Engineer: The target is the N-terminal domain of a bacterial RsbU phosphoserine phosphatase: MEKTGLCYEYVDLLRDYLESPEELDLYNASLLGKEFIRKGIGPEDIIEMHYKSIRKIFEEICPADEKDAFLKSFRILLEVMMAYGMAYKHYLDSVVPGSGR

The starting binder is a nanobody: QVQLVESGGGSVQAGGSLRLSCVASGDTFLLSIMGWFRQAPGKEREGVAALSTTDGSTYYADSVKGRFTVSLDNAKNTVYLQMNSLKPEDTALYYCAAQIIFGGGVLDEEDYDYWGQGTQVTVSA

Where do they meet?

Analyst: On a mostly helical site, where target T4, C7, Y8 and V11 offer packing surface and target D45, E48, K52 and K56 offer charges. All structures and outcomes here are computed, with no laboratory measurement behind them. Numbering is sequential along each chain, not by an antibody scheme, and residues are the binder's unless marked as the target's. Each candidate is compared with the reference, the best design so far.

Engineer: Is binding diminished in the L31→I/Q99→K/F102→K candidate?

Analyst: No, predicted binding is about the same, so the reference stays. In CDR1, I31 keeps the backbone hydrogen bond to target K52. In CDR3, position 99 remains without a steady contact. Where F102 grazed target D45, K102 makes a backbone hydrogen bond to it and a salt bridge to target E48. T54 in CDR2 loses its hydrogen bond to target K52, perhaps offsetting those gains.

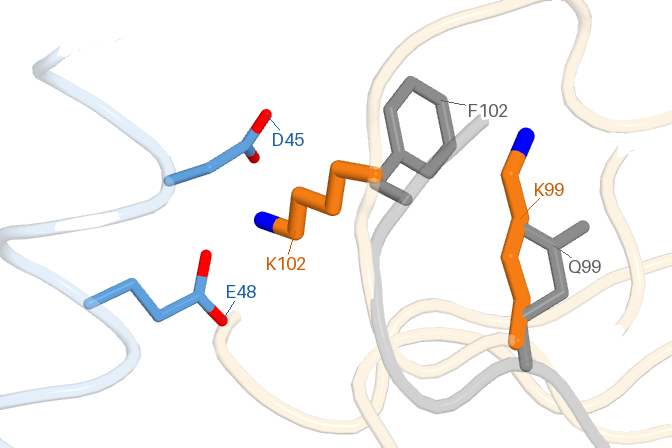
F102→K and Q99→K with target D45 and E48, showing old side chains in gray, new ones in orange and target residues in blue. In every panel, a dashed line is a polar contact in that particular model; the text counts only contacts that most of the models share.

Engineer: What does S32→A/I100→F/Y114→F do to affinity?

Analyst: It sharply lowers predicted affinity. I100 rested against target T4 and C7, while S32 and Y114 were peripheral. The candidate has no reliable bound structure, so contacts cannot identify the cause.

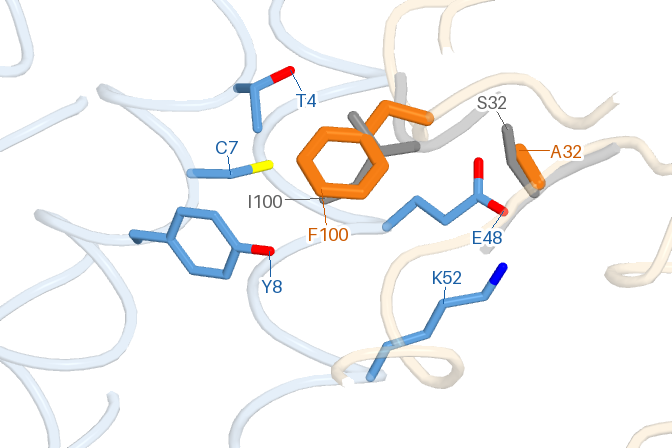
I100→F and S32→A with target T4, C7, Y8, E48 and K52.

Engineer: Tell me plainly whether I100→L/F102→L/Y114→R helps or harms.

Analyst: It harms predicted binding badly, leaving no dependable placement. It reshapes the side chain against target T4 and C7 and replaces two aromatics at the rim, and any of these could be responsible.

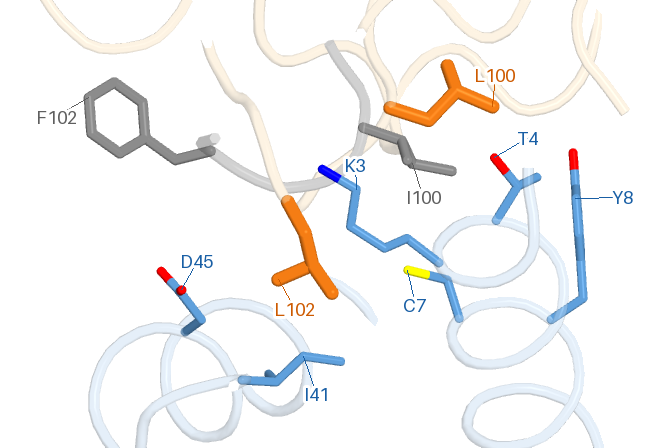
F102→L and I100→L with target T4, C7, Y8 and D45.

Engineer: True or false: F29→Y/I100→K/D113→E strengthens binding.

Analyst: False; predicted binding is much weaker and the docking uncertain. F29 lay against target K56, and D113 skimmed target T4. A charge at 100, beside target C7, is a plausible liability, but is not isolated here.

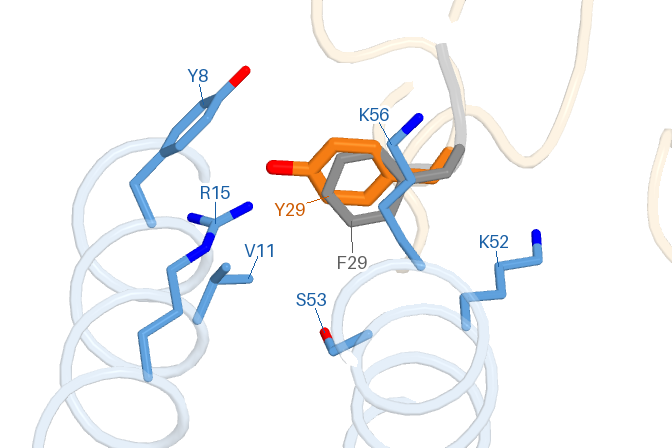
F29→Y, overlaid on the reference pose, with target V11, S53 and K56.

Engineer: Suppose L30→F/F102→S/L107→P goes in. What happens?

Analyst: Predicted binding falls steeply, and no clear complex emerges. L30 fitted against target C7 and Y8, where a ring might crowd. L107 had no steady contact, though proline could distort CDR3.

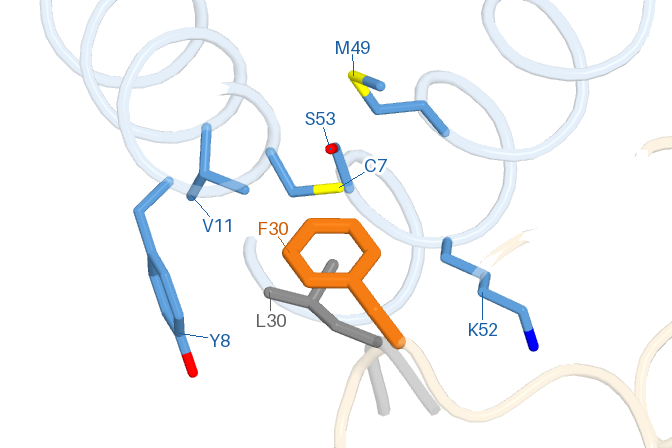
L30→F with target C7, Y8 and V11.

Engineer: Is binding diminished with F29→D/L31→I/D111→E?

Analyst: Yes, in the prediction. D29 stays against target K56 and adds a salt bridge to target R55, I31 keeps its backbone bond, and position 111 stays clear. T54 loses its hydrogen bond to target K52. The added charge pairing may not repay the loss of a hydrophobic side chain.

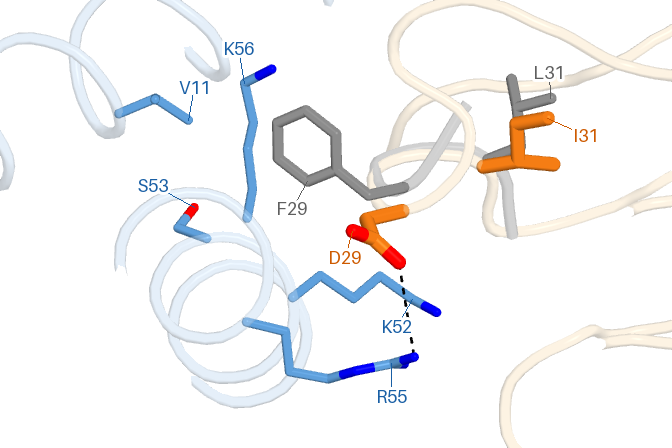
F29→D and L31→I with target K52, R55 and K56.

Engineer: What does L31→I/I100→F/F102→K do to affinity?

Analyst: It raises predicted affinity, and this becomes the reference. F100 keeps target T4 and C7 and also reaches target Y8. I31 holds the same backbone bond, and K102 has no steady contact. The first candidate shared those two mutations without improving, which suggests the ring at 100 matters, although it fared poorly alongside S32→A/Y114→F.

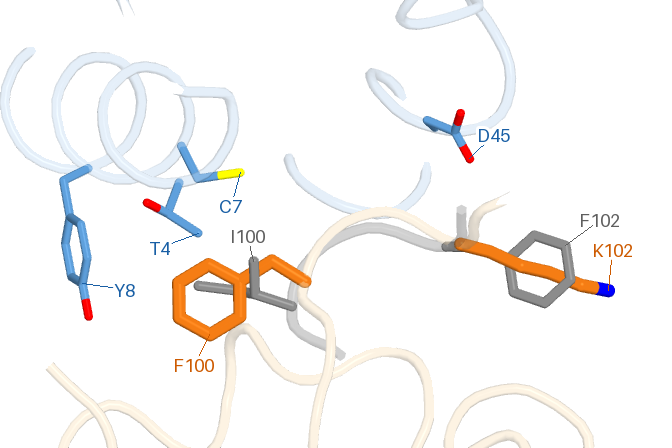
I100→F and F102→K with target T4, C7, Y8 and D45.

Engineer: Does Q99→K alone help or harm?

Analyst: It helps predicted binding and is carried forward. Neither side chain steadily touches the target, but K102 and G103 gain backbone hydrogen bonds to target D45, and D111 gains a salt bridge to target K3. Lysine may act indirectly by settling CDR3, in a way that depends on its neighbors, since the first candidate contained it too.

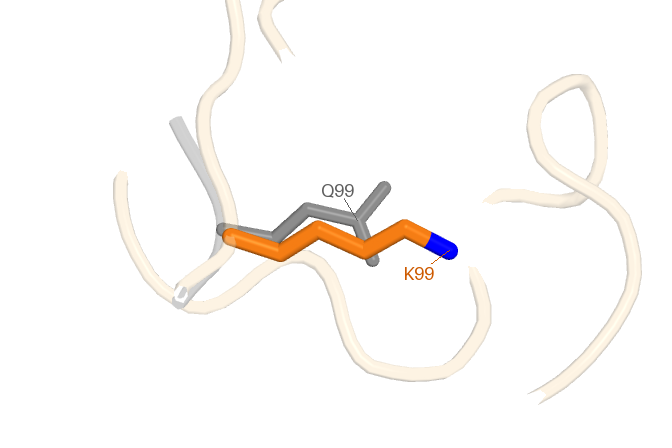
Q99→K, with no target residue near enough to draw.

Engineer: True or false: F100→H strengthens binding.

Analyst: False; modelled binding gets far weaker. Histidine still meets target T4, C7 and Y8, but Q1 and D27 lose their hydrogen bonds to target Y8. This patch seems to prefer a hydrophobic partner to a polar ring.

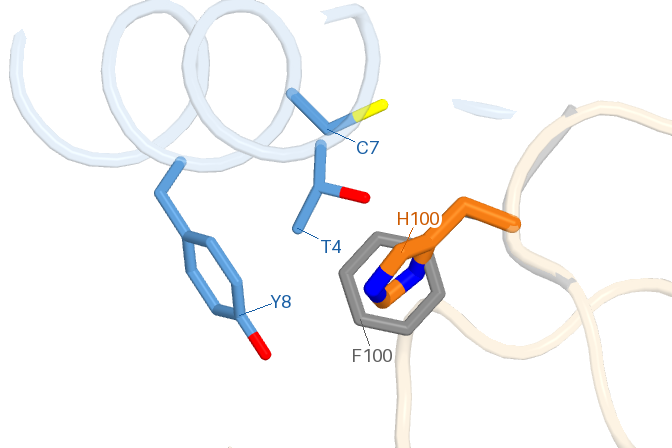
F100→H with target T4, C7 and Y8.

Engineer: What happens with L30→W/S32→V/D113→R?

Analyst: Expected binding decreases greatly. W30 adds target C7 to leucine's packing on target Y8 and V11, but positions 30 and 31 lose their backbone bonds to target K52. V32 remains peripheral, and R113 loses aspartate's hydrogen bond to the backbone of target M1. Tryptophan's bulk may displace CDR1, though the effects cannot be separated.

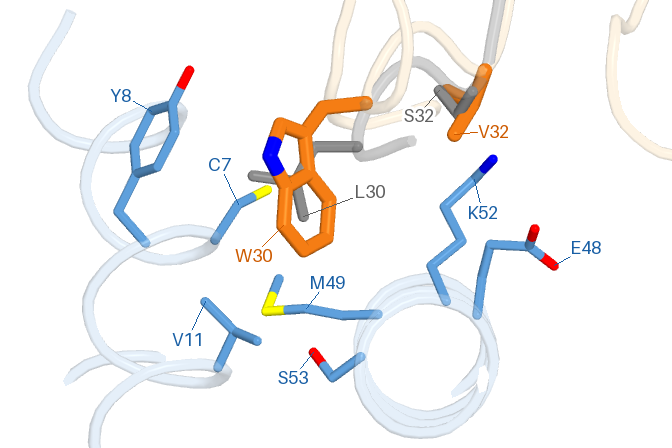
L30→W and S32→V with target C7, Y8, V11, E48 and K52.

Engineer: Is binding diminished with I31→V?

Analyst: No, it is predicted to be about equal, and the reference keeps I31. The bond to target K52 survives, as makes sense for a backbone interaction, although D111 loses its salt bridge to target K3.

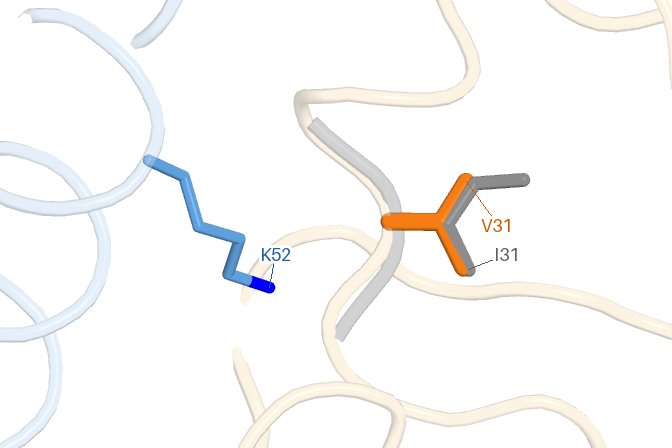
I31→V with target K52.

Engineer: What does F29→M/T54→I/F100→L do to affinity?

Analyst: Nothing meaningful in the prediction, so the reference stands. M29 keeps target K56 but trades target V11 and S53 for R55 and E59. I54 gives up a hydrogen bond to target E48 while packing against target E48, Y51 and K52. L100 covers the same patch as phenylalanine, suggesting that an aromatic ring is not essential in this combination.

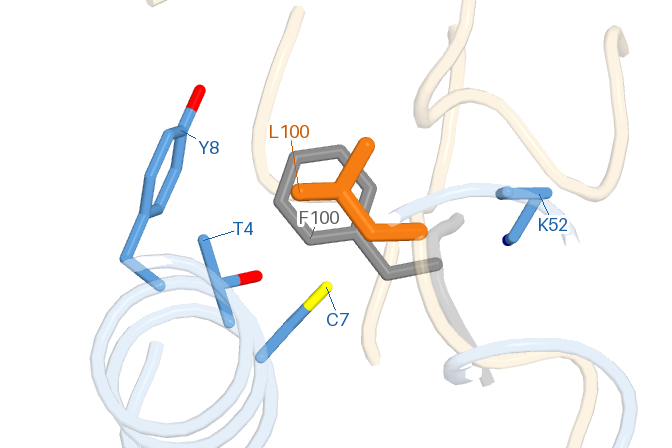
F100→L with target T4, C7, Y8 and K52.

Engineer: Plainly, does F29→V/L30→H/I101→Y help or harm?

Analyst: It severely harms predicted binding, with no trustworthy pose. F29 and L30 both met target V11, and I101 met target C7, I41 and D45. Altering three hydrophobic contacts together probably spoils the fit.

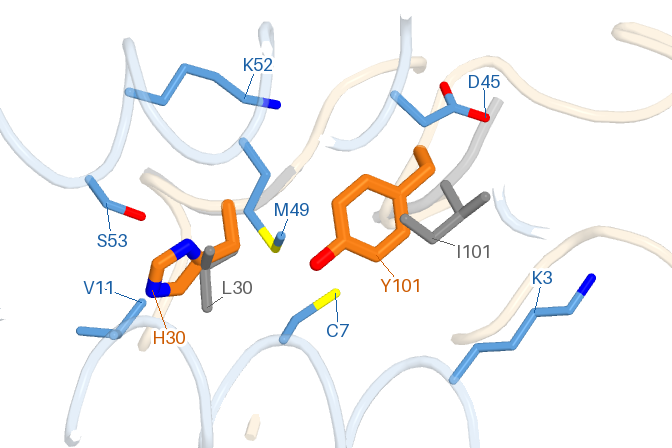
I101→Y and L30→H, overlaid on the reference pose, with target C7, V11, D45 and K52.

Engineer: True or false: L30→W/S32→K strengthens binding.

Analyst: False; computed binding is far weaker and the placement unresolved. Tryptophan may crowd leucine's spot at target Y8 and V11, while lysine puts a long, positive side chain where serine brushed target E48 and K52. Either could be costly.

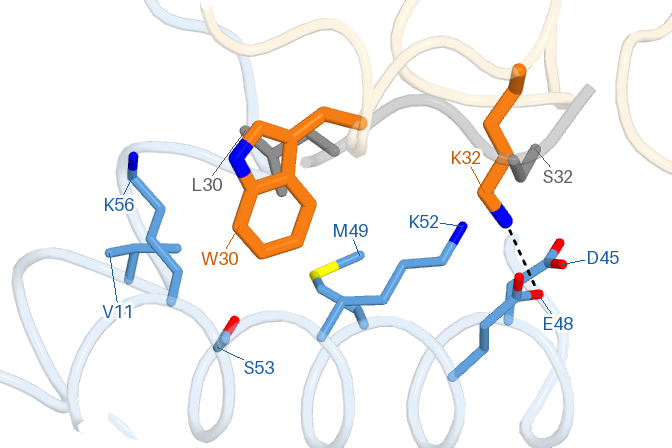
L30→W and S32→K with target V11, E48 and K52.

Engineer: Suppose T53→Q is introduced. What happens?

Analyst: Predicted binding stays put, as does the reference. Threonine only grazed target K52 and glutamine makes no lasting contact, so little seems to depend on it.

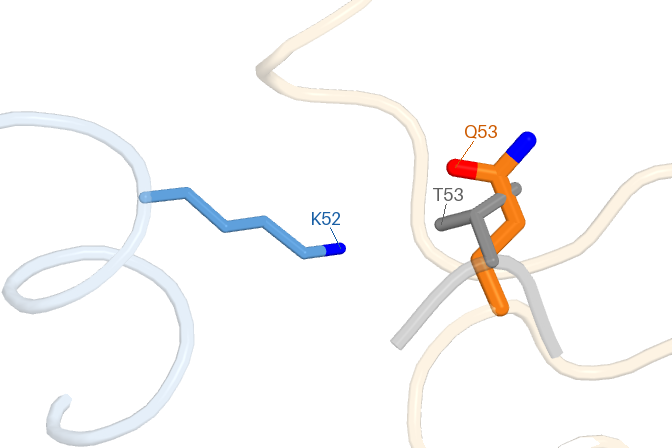
T53→Q with target K52.

Engineer: Is binding diminished with I33→A/Y114→F?

Analyst: No, predicted binding is enhanced, and this becomes the reference. Position 33 has no steady contact either way. F114 settles against target T4, which tyrosine only skimmed, and I101 and D111 gain packing against target K3. Removing the hydroxyl or trimming residue 33 may let CDR3 sit closer, but neither is isolated.

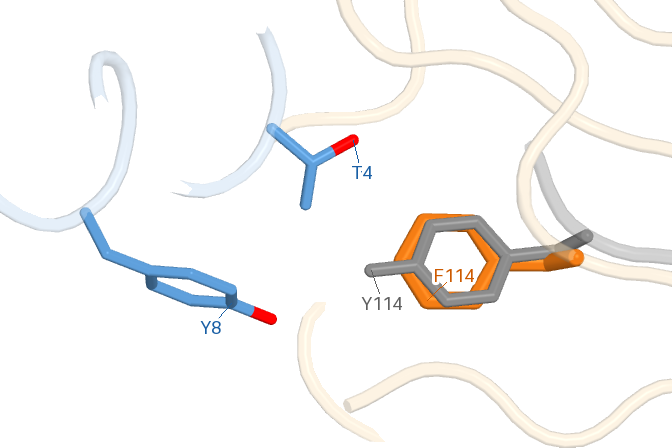
Y114→F with target T4 and Y8.

Engineer: What does I31→F/E110→I/F114→Y do to affinity?

Analyst: It greatly lowers predicted affinity, and no reliable complex forms. It enlarges the residue bonded to target K52, removes a negative charge near target K3 and restores the hydroxyl near target T4. The cause remains open.

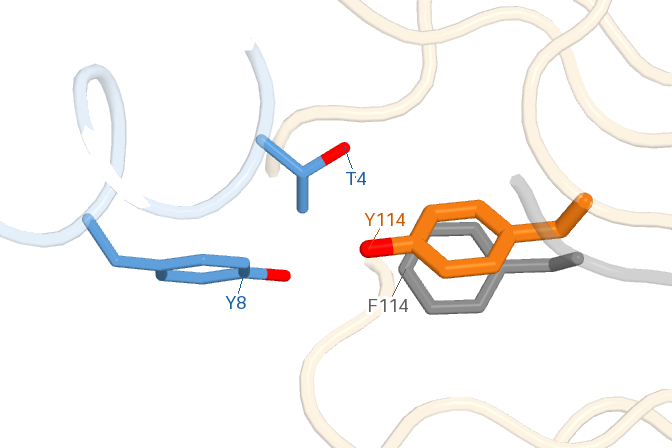
F114→Y with target T4 and Y8.

Engineer: Does I101→R help or harm?

Analyst: It harms predicted binding heavily, leaving the pose uncertain. Isoleucine nestled against target K3, C7 and D45. Although arginine could in principle pair with that aspartate, its length and charge probably fit poorly beside target K3 and C7.

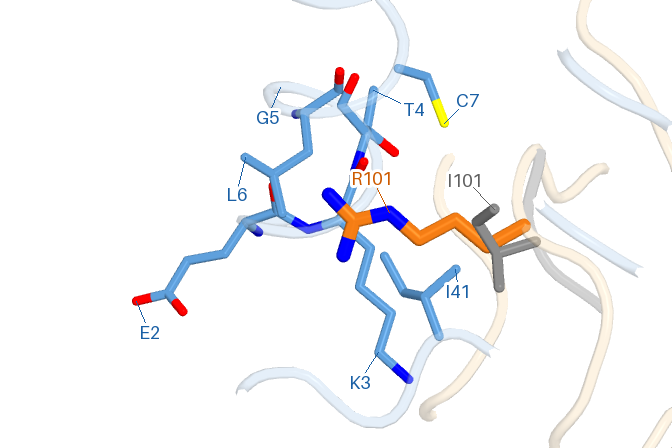
I101→R, overlaid on the reference pose, with target K3, T4, C7 and I41.

Engineer: Which design is best overall?

Analyst: The one carrying L31→I/I33→A/Q99→K/I100→F/F102→K/Y114→F, which has a confidently modelled interface and is predicted to bind far better than the start: QVQLVESGGGSVQAGGSLRLSCVASGDTFLISAMGWFRQAPGKEREGVAALSTTDGSTYYADSVKGRFTVSLDNAKNTVYLQMNSLKPEDTALYYCAAKFIKGGGVLDEEDYDFWGQGTQVTVSA

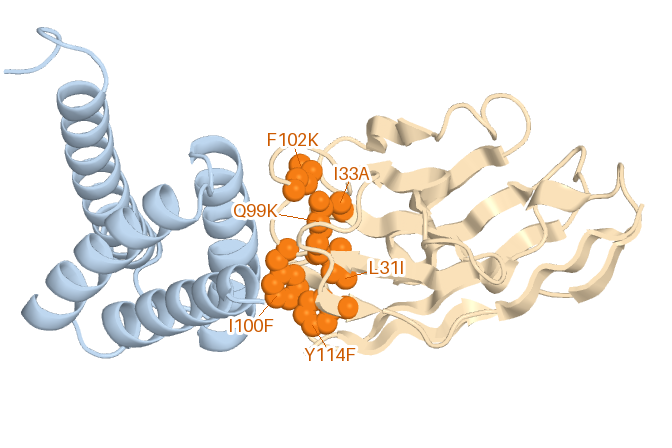
The final complex, with the target pale blue, the binder pale orange and side chains that differ from the start as orange spheres.

Engineer: So what does this target want from a binder?

Analyst: The predictions favor a hydrophobic center: F100 against target T4, C7 and Y8, I101 beside target C7, and F29 and L30 against target V11. Leucine at 100 and methionine at 29 are tolerated in one combination. Around that center, Q1 and D27 hydrogen-bond to target Y8, I31 to target K52, K102 and G103 to target D45, and D113 to target M1 and T4. Salt bridges join K102 to target E48 and D111 to target K3. The predictions also favor K99, apparently as loop support, and A33 together with F114.

They argue most directly against histidine at 100 and arginine at 101. Rings at 30 and replacements for S32 also look risky, though these appear only alongside other mutations.